Biochemist: The lone tryptophan of this bacterial acylphosphatase lies in the site where a nanobody is modelled to bind.

The target is: MTMQDHAAAATITVRGRVQGVGYRMFALRTARELGLVGTVRNEPDGRTVTIEVEGDRAAIETFAARCAQGPPRAHVEDCRIEWRTPTGQYRDFRIEV

The starting nanobody is: QVQLVETGGGLVQPGGSLRLSCTASGFTISDYFMNWVRQAPGKGLEWLSSINQPLKMYLYADSVKGRFTISRDNAKNTLYLQMNSLQPDDTAVYFCAKSSGDEPSSGFDYWGQGTQVTVSS

Modelled complex:
């Protein structure tokens, strides 16, 4: 198991004013542009968005940087990226409820 | 002149905690990706964690997520690594490093001499 695999995975946790501001659609569009698969969901606390993402490591790094900025109406307080082993379970990028 | 100086290493029992410090001079740590990297005996470099304050990004390798926390104190120009739940395979020399560009985890242009962490019963 190495961090050097071409296929990579991360859990990205974004906190701030990130719900109700178009964040999940922003994440979906950005992931698809970068060829990434996974999911995005709002957490019940009203201020957290959690993303599971798999794909090329460099693409995930680019995706994470964009997630830290967010869409225009968002105010991101922090963006935590935790690398993990890919599951291989995703075929596209989807919004979860 | 750029310098990075790591301190805080030592001998600790399994399950223990240590906090590493890295004091920078010659540049402002809050402007860059700052990293913690380690090298275990006989092994290559393993990236552990990165922080970039302007981008509000905190990154962790799978091997240390949930146990290690990266932070900084801008007034002291100092980077920290809080290490909890240490195990023998965390034994290594720990380095702080500055990324040369806008990328975490790689492309290090400056780093210190390291501080030894030994976890043994």
């Amino acid at each position: 198991m190495t961090m050097q695999d071409h296929a990579a995975a991360a859990t990205i946790t974004v906190r701030g004013r990130v719900q109700g501001v178009g964040y999940r659609m922003f994440a979906l569009r950005t992931a698809r542009e970068l060829g990434l698969v996974g999911t995005v969901r709002n957490e019940p606390d009203g201020r957290t968005v959690t993303i599971e993402v798999e794909g090329d490591r460099a693409a995930i790094e680019t995706f994470a940087a964009r997630c830290a900025q967010g869409p225009p109406r968002a105010h991101v307080e922090d963006c935590r990226i935790e690398w993990r082993t890919p599951t291989g379970q995703y075929r596209d990028f989807r919004i979860e409820v | 002149q750029v310098q990075l100086v790591e301190t805080g290493g030592g001998l600790v029992q399994p399950g223990g905690s240590l906090r590493l410090s890295c004091t920078a001079s010659g540049f402002t740590i809050s402007d860059y990706f700052m990293n913690w990297v380690r090298q275990a005996p006989g092994k290559g470099l393993e990236w552990l964690s990165s922080i970039n304050q302007p981008l509000k990004m905190y990154l962790y390798a799978d091997s240390v997520k949930g146990r290690f926390t990266i932070s900084r104190d801008n007034a002291k120009n100092t980077l920290y690594l809080q290490m909890n739940s240490l195990q023998p395979d965390d034994t290594a020399v720990y380095f702080c490093a500055k990324s040369s560009g806008d990328e975490p985890s790689s492309g290090f242009d400056y780093w210190g001499q390291g501080t030894q962490v030994t976890v043994s019963s």

What holds them together?

Structural biologist: These structures and binding effects, however plausible, are computed rather than measured. Numbering is sequential, without an antibody scheme. Binder K56, Y58, Y60 and D62, running from CDR2 into the framework, form backbone hydrogen bonds along the target strand carrying C79, I81 and W83. Binder W47 also rests against W83, and binder M57 meets the target helix at A64, A65 and A68. Each round is compared with the baseline, the best design so far.

Biochemist: Can you tell me whether the binder swaps L55D+M57L damage the interface?

Structural biologist: Yes, binding is predicted to suffer. In the baseline, L55 grazes target A68 and M57 covers the helix alanines. The variant cannot be placed reliably, but a new charge and a branched side chain may suit that nonpolar patch poorly.

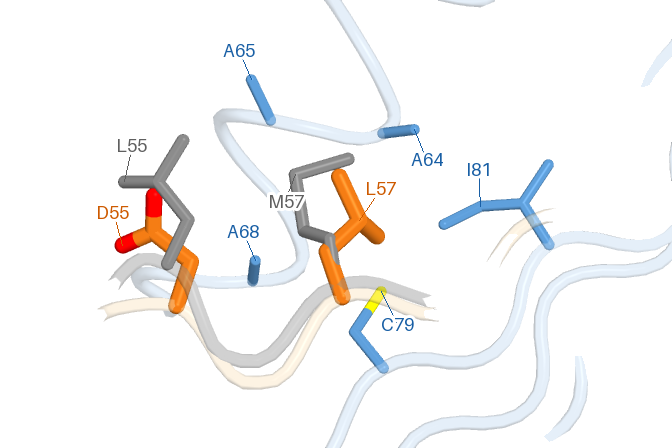
L55D+M57L is overlaid on the earlier pose near target A64, A65 and A68, with old side chains gray, new ones orange and target residues blue. In every panel, a dashed line is a polar contact in that particular model; the text follows the consensus of the predictions, so the two can differ.

Biochemist: Which way does D102E+E103T shift affinity?

Structural biologist: Sharply upward in the prediction, making this the baseline. Neither original CDR3 residue holds a steady contact, nor does E102. T103 brushes target E61, and binder S105 gains a hydrogen bond to it. Removing a negative charge may let the loop approach that glutamate, though neither swap is tried alone.

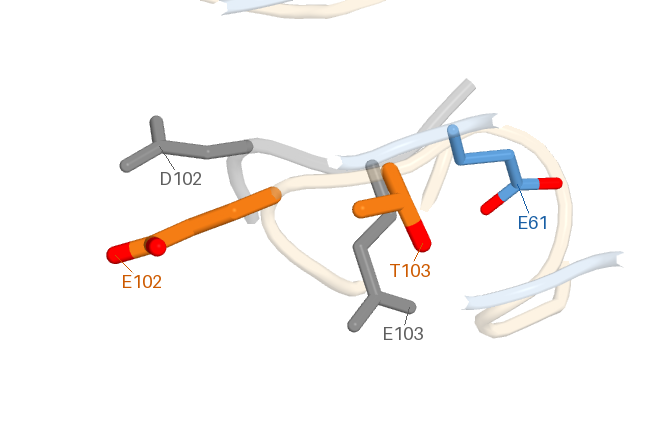
D102E+E103T is shown with target E61.

Biochemist: Assess whether L55V+K56Y+Y58F damages binding.

Structural biologist: It does; predicted binding suffers badly. Baseline L55 skims target A68 and Q69, while K56 and Y58 lie against target E77 and D78 and pair with the strand. No dependable pose emerges afterward. Losing a positive charge and a hydroxyl beside those acids could contribute.

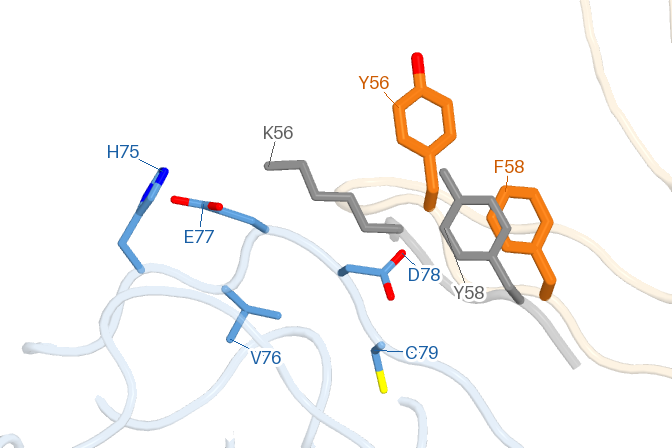
K56Y+Y58F appears beside target E77, D78 and C79.

Biochemist: Imagine the baseline with only K56F+Y58L+S105M changed. How does affinity compare?

Structural biologist: It is expected to be far lower. The swaps replace the side chains meeting target E77 and D78 and remove the hydroxyl bonded to target E61. The new arrangement is uncertain, but I suspect greasy replacements make poor partners for these carboxylates.

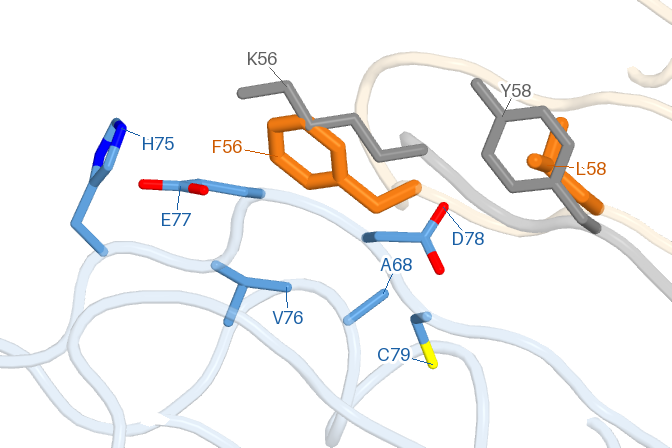
K56F+Y58L is drawn with target E77, D78 and C79.

Biochemist: Is Y32H+L59Y+S100A a stronger or weaker candidate?

Structural biologist: Stronger, the predictions suggest, and it becomes the baseline. Where L59 meets target I81, the larger Y59 also reaches target W83, although binder M57 loses a contact with I81. Binder positions 32 and 100 have no steady target contact before or after. Aromatic packing may help, but the gain belongs to the swaps together.

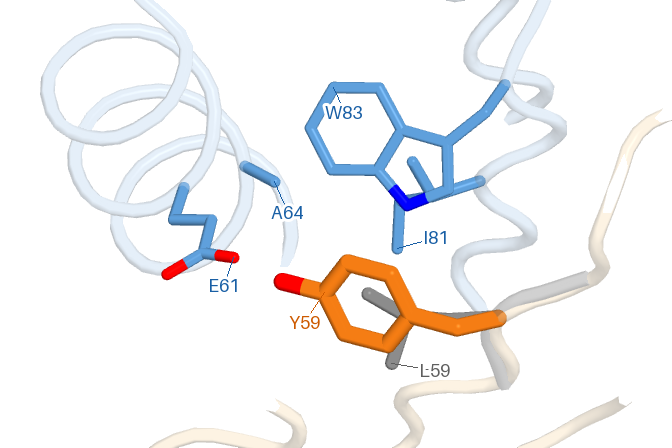
L59Y is shown among target E61, A64, I81 and W83.

Biochemist: Would you call Y58I+Y59P+T103N better, worse or a tie?

Structural biologist: Far worse, as computed, with no trustworthy pose. Baseline Y58 lies against target D78 and R80, Y59 against I81 and W83, and T103 just reaches E61. Proline restricts the backbone and lacks an amide hydrogen, so it could distort the segment that pairs with the target strand.

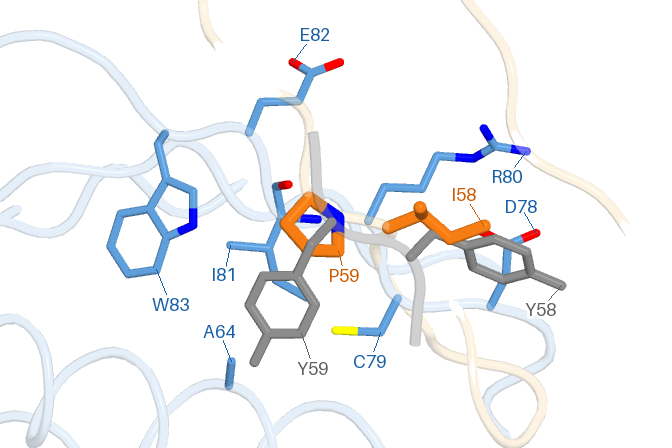
Y58I+Y59P is overlaid on the earlier pose beside target D78, R80, I81 and W83.

Biochemist: Does T28N+N52H harm the interface?

Structural biologist: No, it is predicted to benefit binding, and both swaps join the baseline. Neither position, in CDR1 and CDR2 respectively, steadily touches the target before or after. Binder M57 regains target I81, so an indirect adjustment is possible, but direct contacts don't explain the improvement.

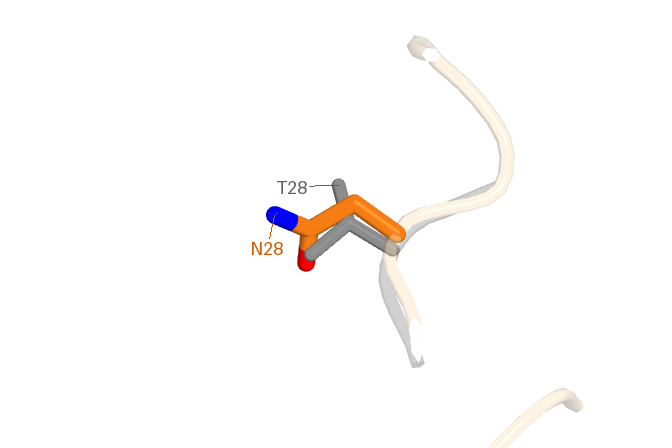
T28N is shown with no target residue close enough to draw.

Biochemist: Predict the direction for Y59L+S99R.

Structural biologist: Downward; modelled affinity drops. L59 keeps target I81 but gives up W83, and CDR3 position 99 has no steady target contact either way. The cost could come from lost packing or from a bulky, charged arginine disturbing the loop.

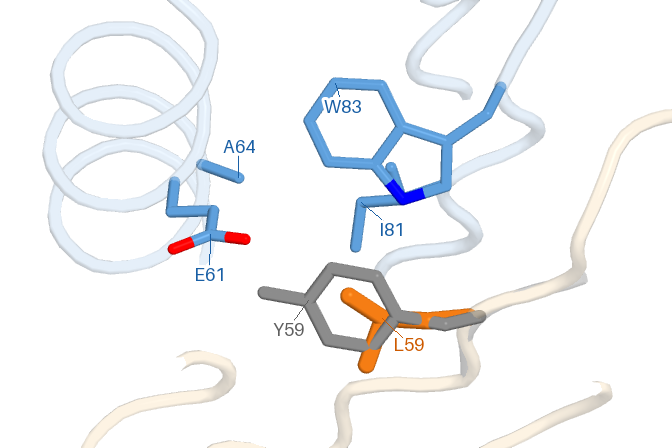
Y59L appears with target I81 and W83.

Biochemist: Is Y58T+P104G damaging to binding?

Structural biologist: It is, severely, by prediction. T58 preserves the backbone bonds to target C79 and I81 but loses the tyrosine's contact with D78. G104 gives up proline's contact with target E61, and binder Y59 loses W83, although binder M57 gains C79. Strand pairing seems insufficient by itself, and glycine may also loosen CDR3.

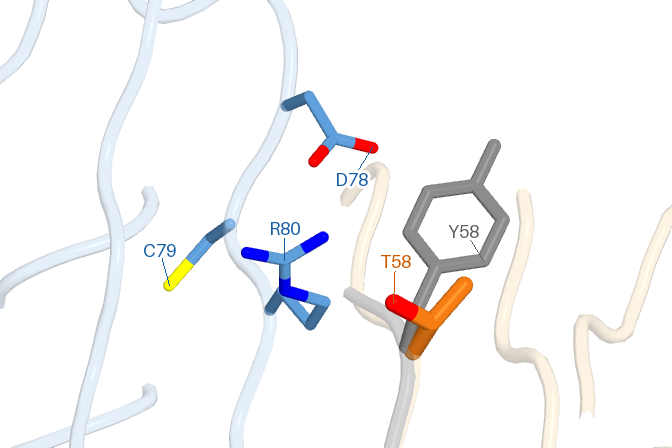
Y58T is drawn beside target D78, C79 and R80.

Biochemist: Suppose only K56H+M57V+P104N separates a variant from the baseline. Where does its affinity stand?

Structural biologist: Much lower, as modelled. Baseline K56 lies along target E77 and D78, M57 spans the helix alanines and I81, and P104 meets E61. The variant finds no convincing placement. Histidine is mostly uncharged and valine is short, so both charge matching and reach may suffer.

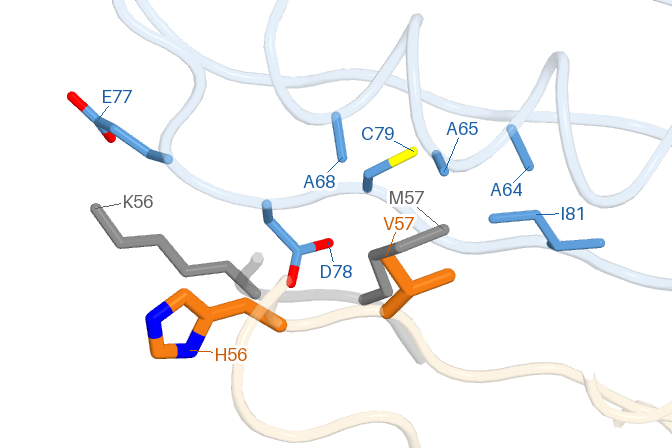
K56H+M57V is shown near target A64, A65, A68, E77 and D78.

Biochemist: Does Y59L+T103S+F108Y make a stronger or weaker candidate?

Structural biologist: Neither; predicted binding is about equivalent, so the baseline stays. L59 again keeps target I81 and loses W83. S103 grazes target E61 as threonine does, and binder position 108 still has no steady contact. The Y59 contact with W83 therefore looks dispensable, unless the other swaps compensate.

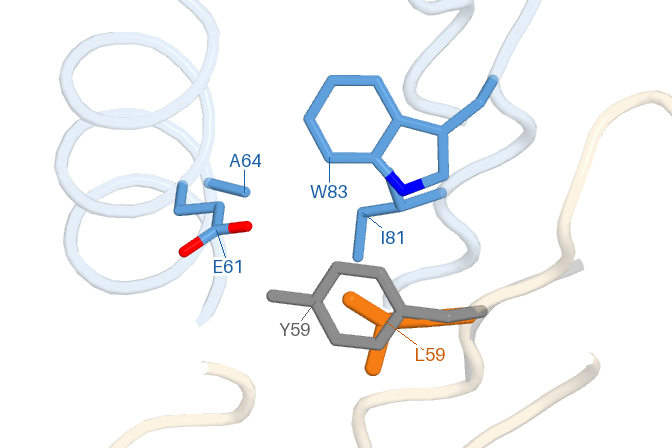
Y59L is pictured among target E61, A64, I81 and W83.

Biochemist: Better, worse or a tie for K56Y+S105K+F108Y?

Structural biologist: Much worse in the prediction, and the pose is unresolved. The lysine beside target E77 and D78 goes, as does the serine bonded to target E61. Since F108Y, at a position without steady contact, appears in the preceding tie, I suspect the other swaps. Offering E61 a lysine does not rescue this combination.

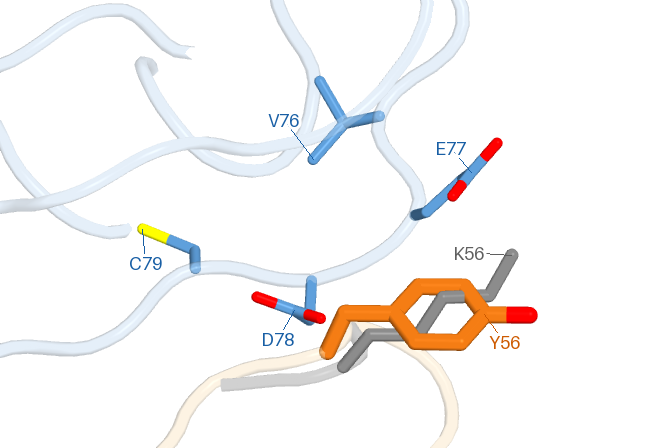
K56Y is overlaid on the earlier pose near target E77, D78 and C79.

Biochemist: Can you say whether Y58L+Y59A+P104S hurts the interface?

Structural biologist: Yes, computed binding suffers greatly. L58 retains the backbone bonds but loses target D78, A59 keeps target I81 without W83, and S104 lets go of target E61. Again the strands pair while the surrounding packing thins, which plausibly explains the drop.

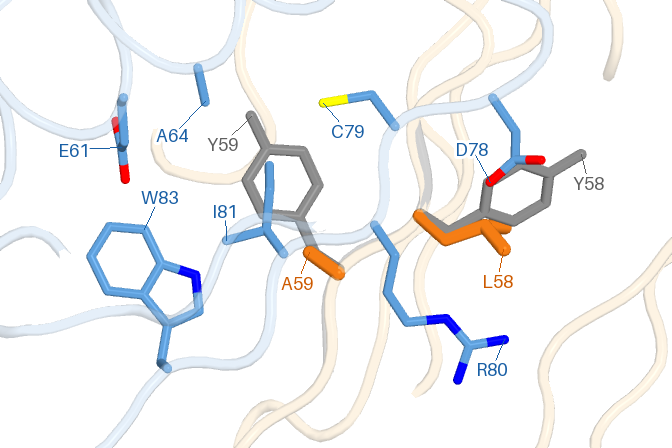
Y58L+Y59A appears with target D78, C79, I81 and W83.

Biochemist: Where does M57L+Y59L move affinity?

Structural biologist: Steeply downward, the predictions say. L57 keeps target A68 and I81 and adds C79, but loses A64 and A65, while L59 loses target W83. Because Y59L is tolerated in another combination, M57L is the likelier cause. Flexible, unbranched methionine may fit along the helix better than leucine.

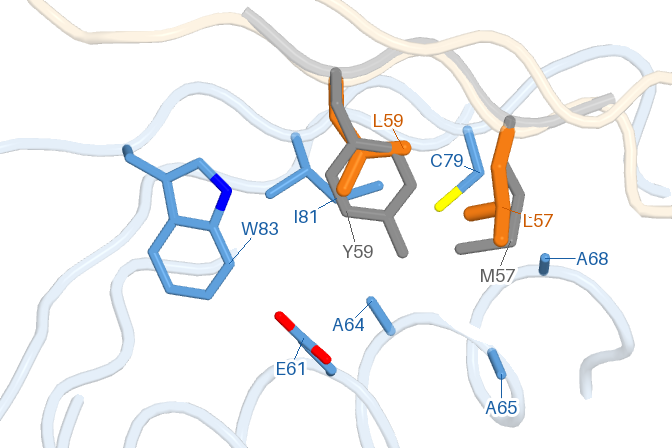
M57L+Y59L is drawn with target A64, A65, A68, I81 and W83.

Biochemist: Assess whether Y58N+Y59F+S105N impairs binding.

Structural biologist: It does; the expected loss is large. N58 keeps the strand pairing and trades ring packing for a hydrogen bond to target D78. F59 holds target I81 without W83, and N105 merely skims target R57 and E61, losing serine's hydrogen bond. Binder D62 gains a backbone bond to W83, but the new bonds apparently cannot repay the losses.

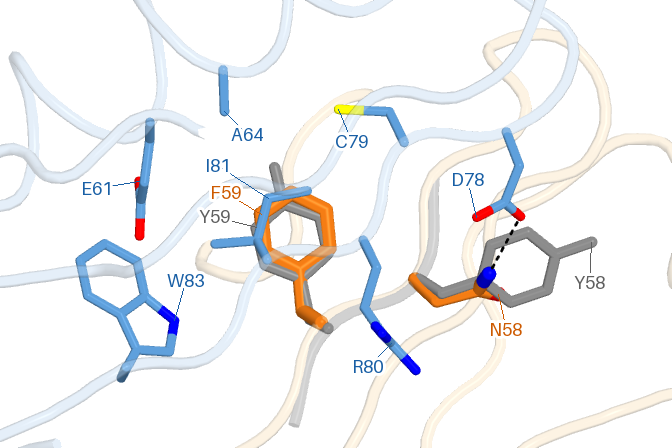
Y58N+Y59F is shown beside target D78, C79, I81 and W83.

Biochemist: Picture the baseline with just P54K+Y59L. How does its affinity compare?

Structural biologist: Predicted affinity is comparable, and the baseline stands. CDR2 position 54 has no steady contact as either residue, and L59 keeps target I81 while losing W83. This tie suggests that S99R contributes to the earlier drop with Y59L+S99R.

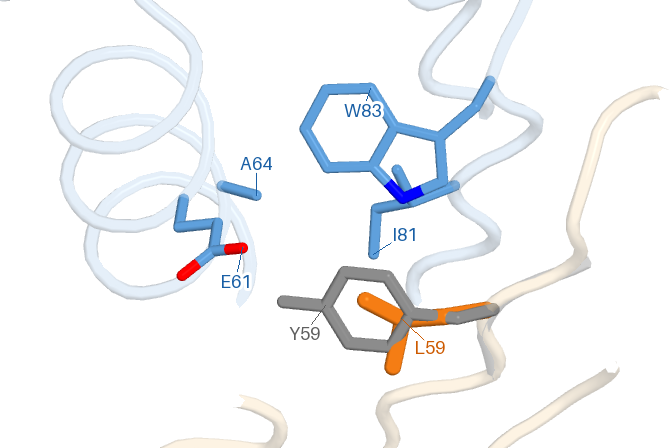
Y59L is displayed near target I81 and W83.

Biochemist: Which design is best overall?

Structural biologist: The one carrying T28N+Y32H+N52H+L59Y+S100A+D102E+E103T. It is predicted to bind far better than the start, with a confidently modelled interface.

Its sequence is: QVQLVETGGGLVQPGGSLRLSCTASGFNISDHFMNWVRQAPGKGLEWLSSIHQPLKMYYYADSVKGRFTISRDNAKNTLYLQMNSLQPDDTAVYFCAKSAGETPSSGFDYWGQGTQVTVSS

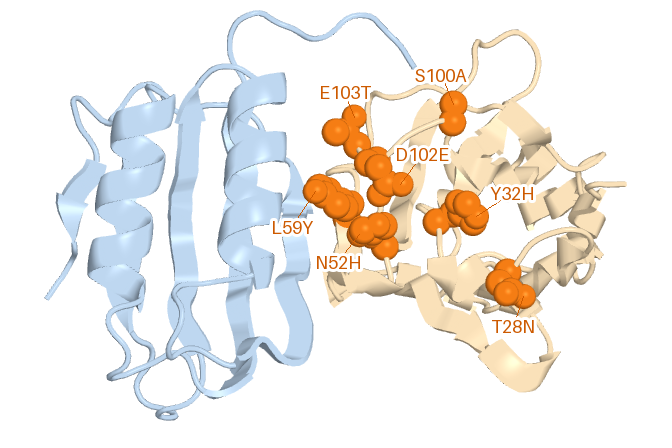
The final complex shows the target in pale blue and the binder in pale orange, with side chains changed from the start as orange spheres.

Biochemist: So what does this target want from a binder?

Structural biologist: The predictions favor a binder strand pairing through K56, Y58 and Y60 with target C79, I81 and W83, supported by framework W47, D62 and K65 against target W83, R84 and E82 respectively. Along that strand they favor lysine at 56 beside the acidic E77 and D78, methionine at 57 across the helix alanines, and tyrosine at 58 against D78. Binder position 59 covers I81, and either tyrosine or leucine can serve.

In CDR3 they favor a small, neutral residue at 103, proline at 104 and serine at 105, all near target E61. They disfavor the combinations that replace binder K56, M57, Y58, P104 or S105, put proline in the pairing strand, or bring arginine to 99. Since the swaps always come in groups, these individual preferences remain inferences, but the favored designs keep both the backbone pairing and the side-chain packing around it.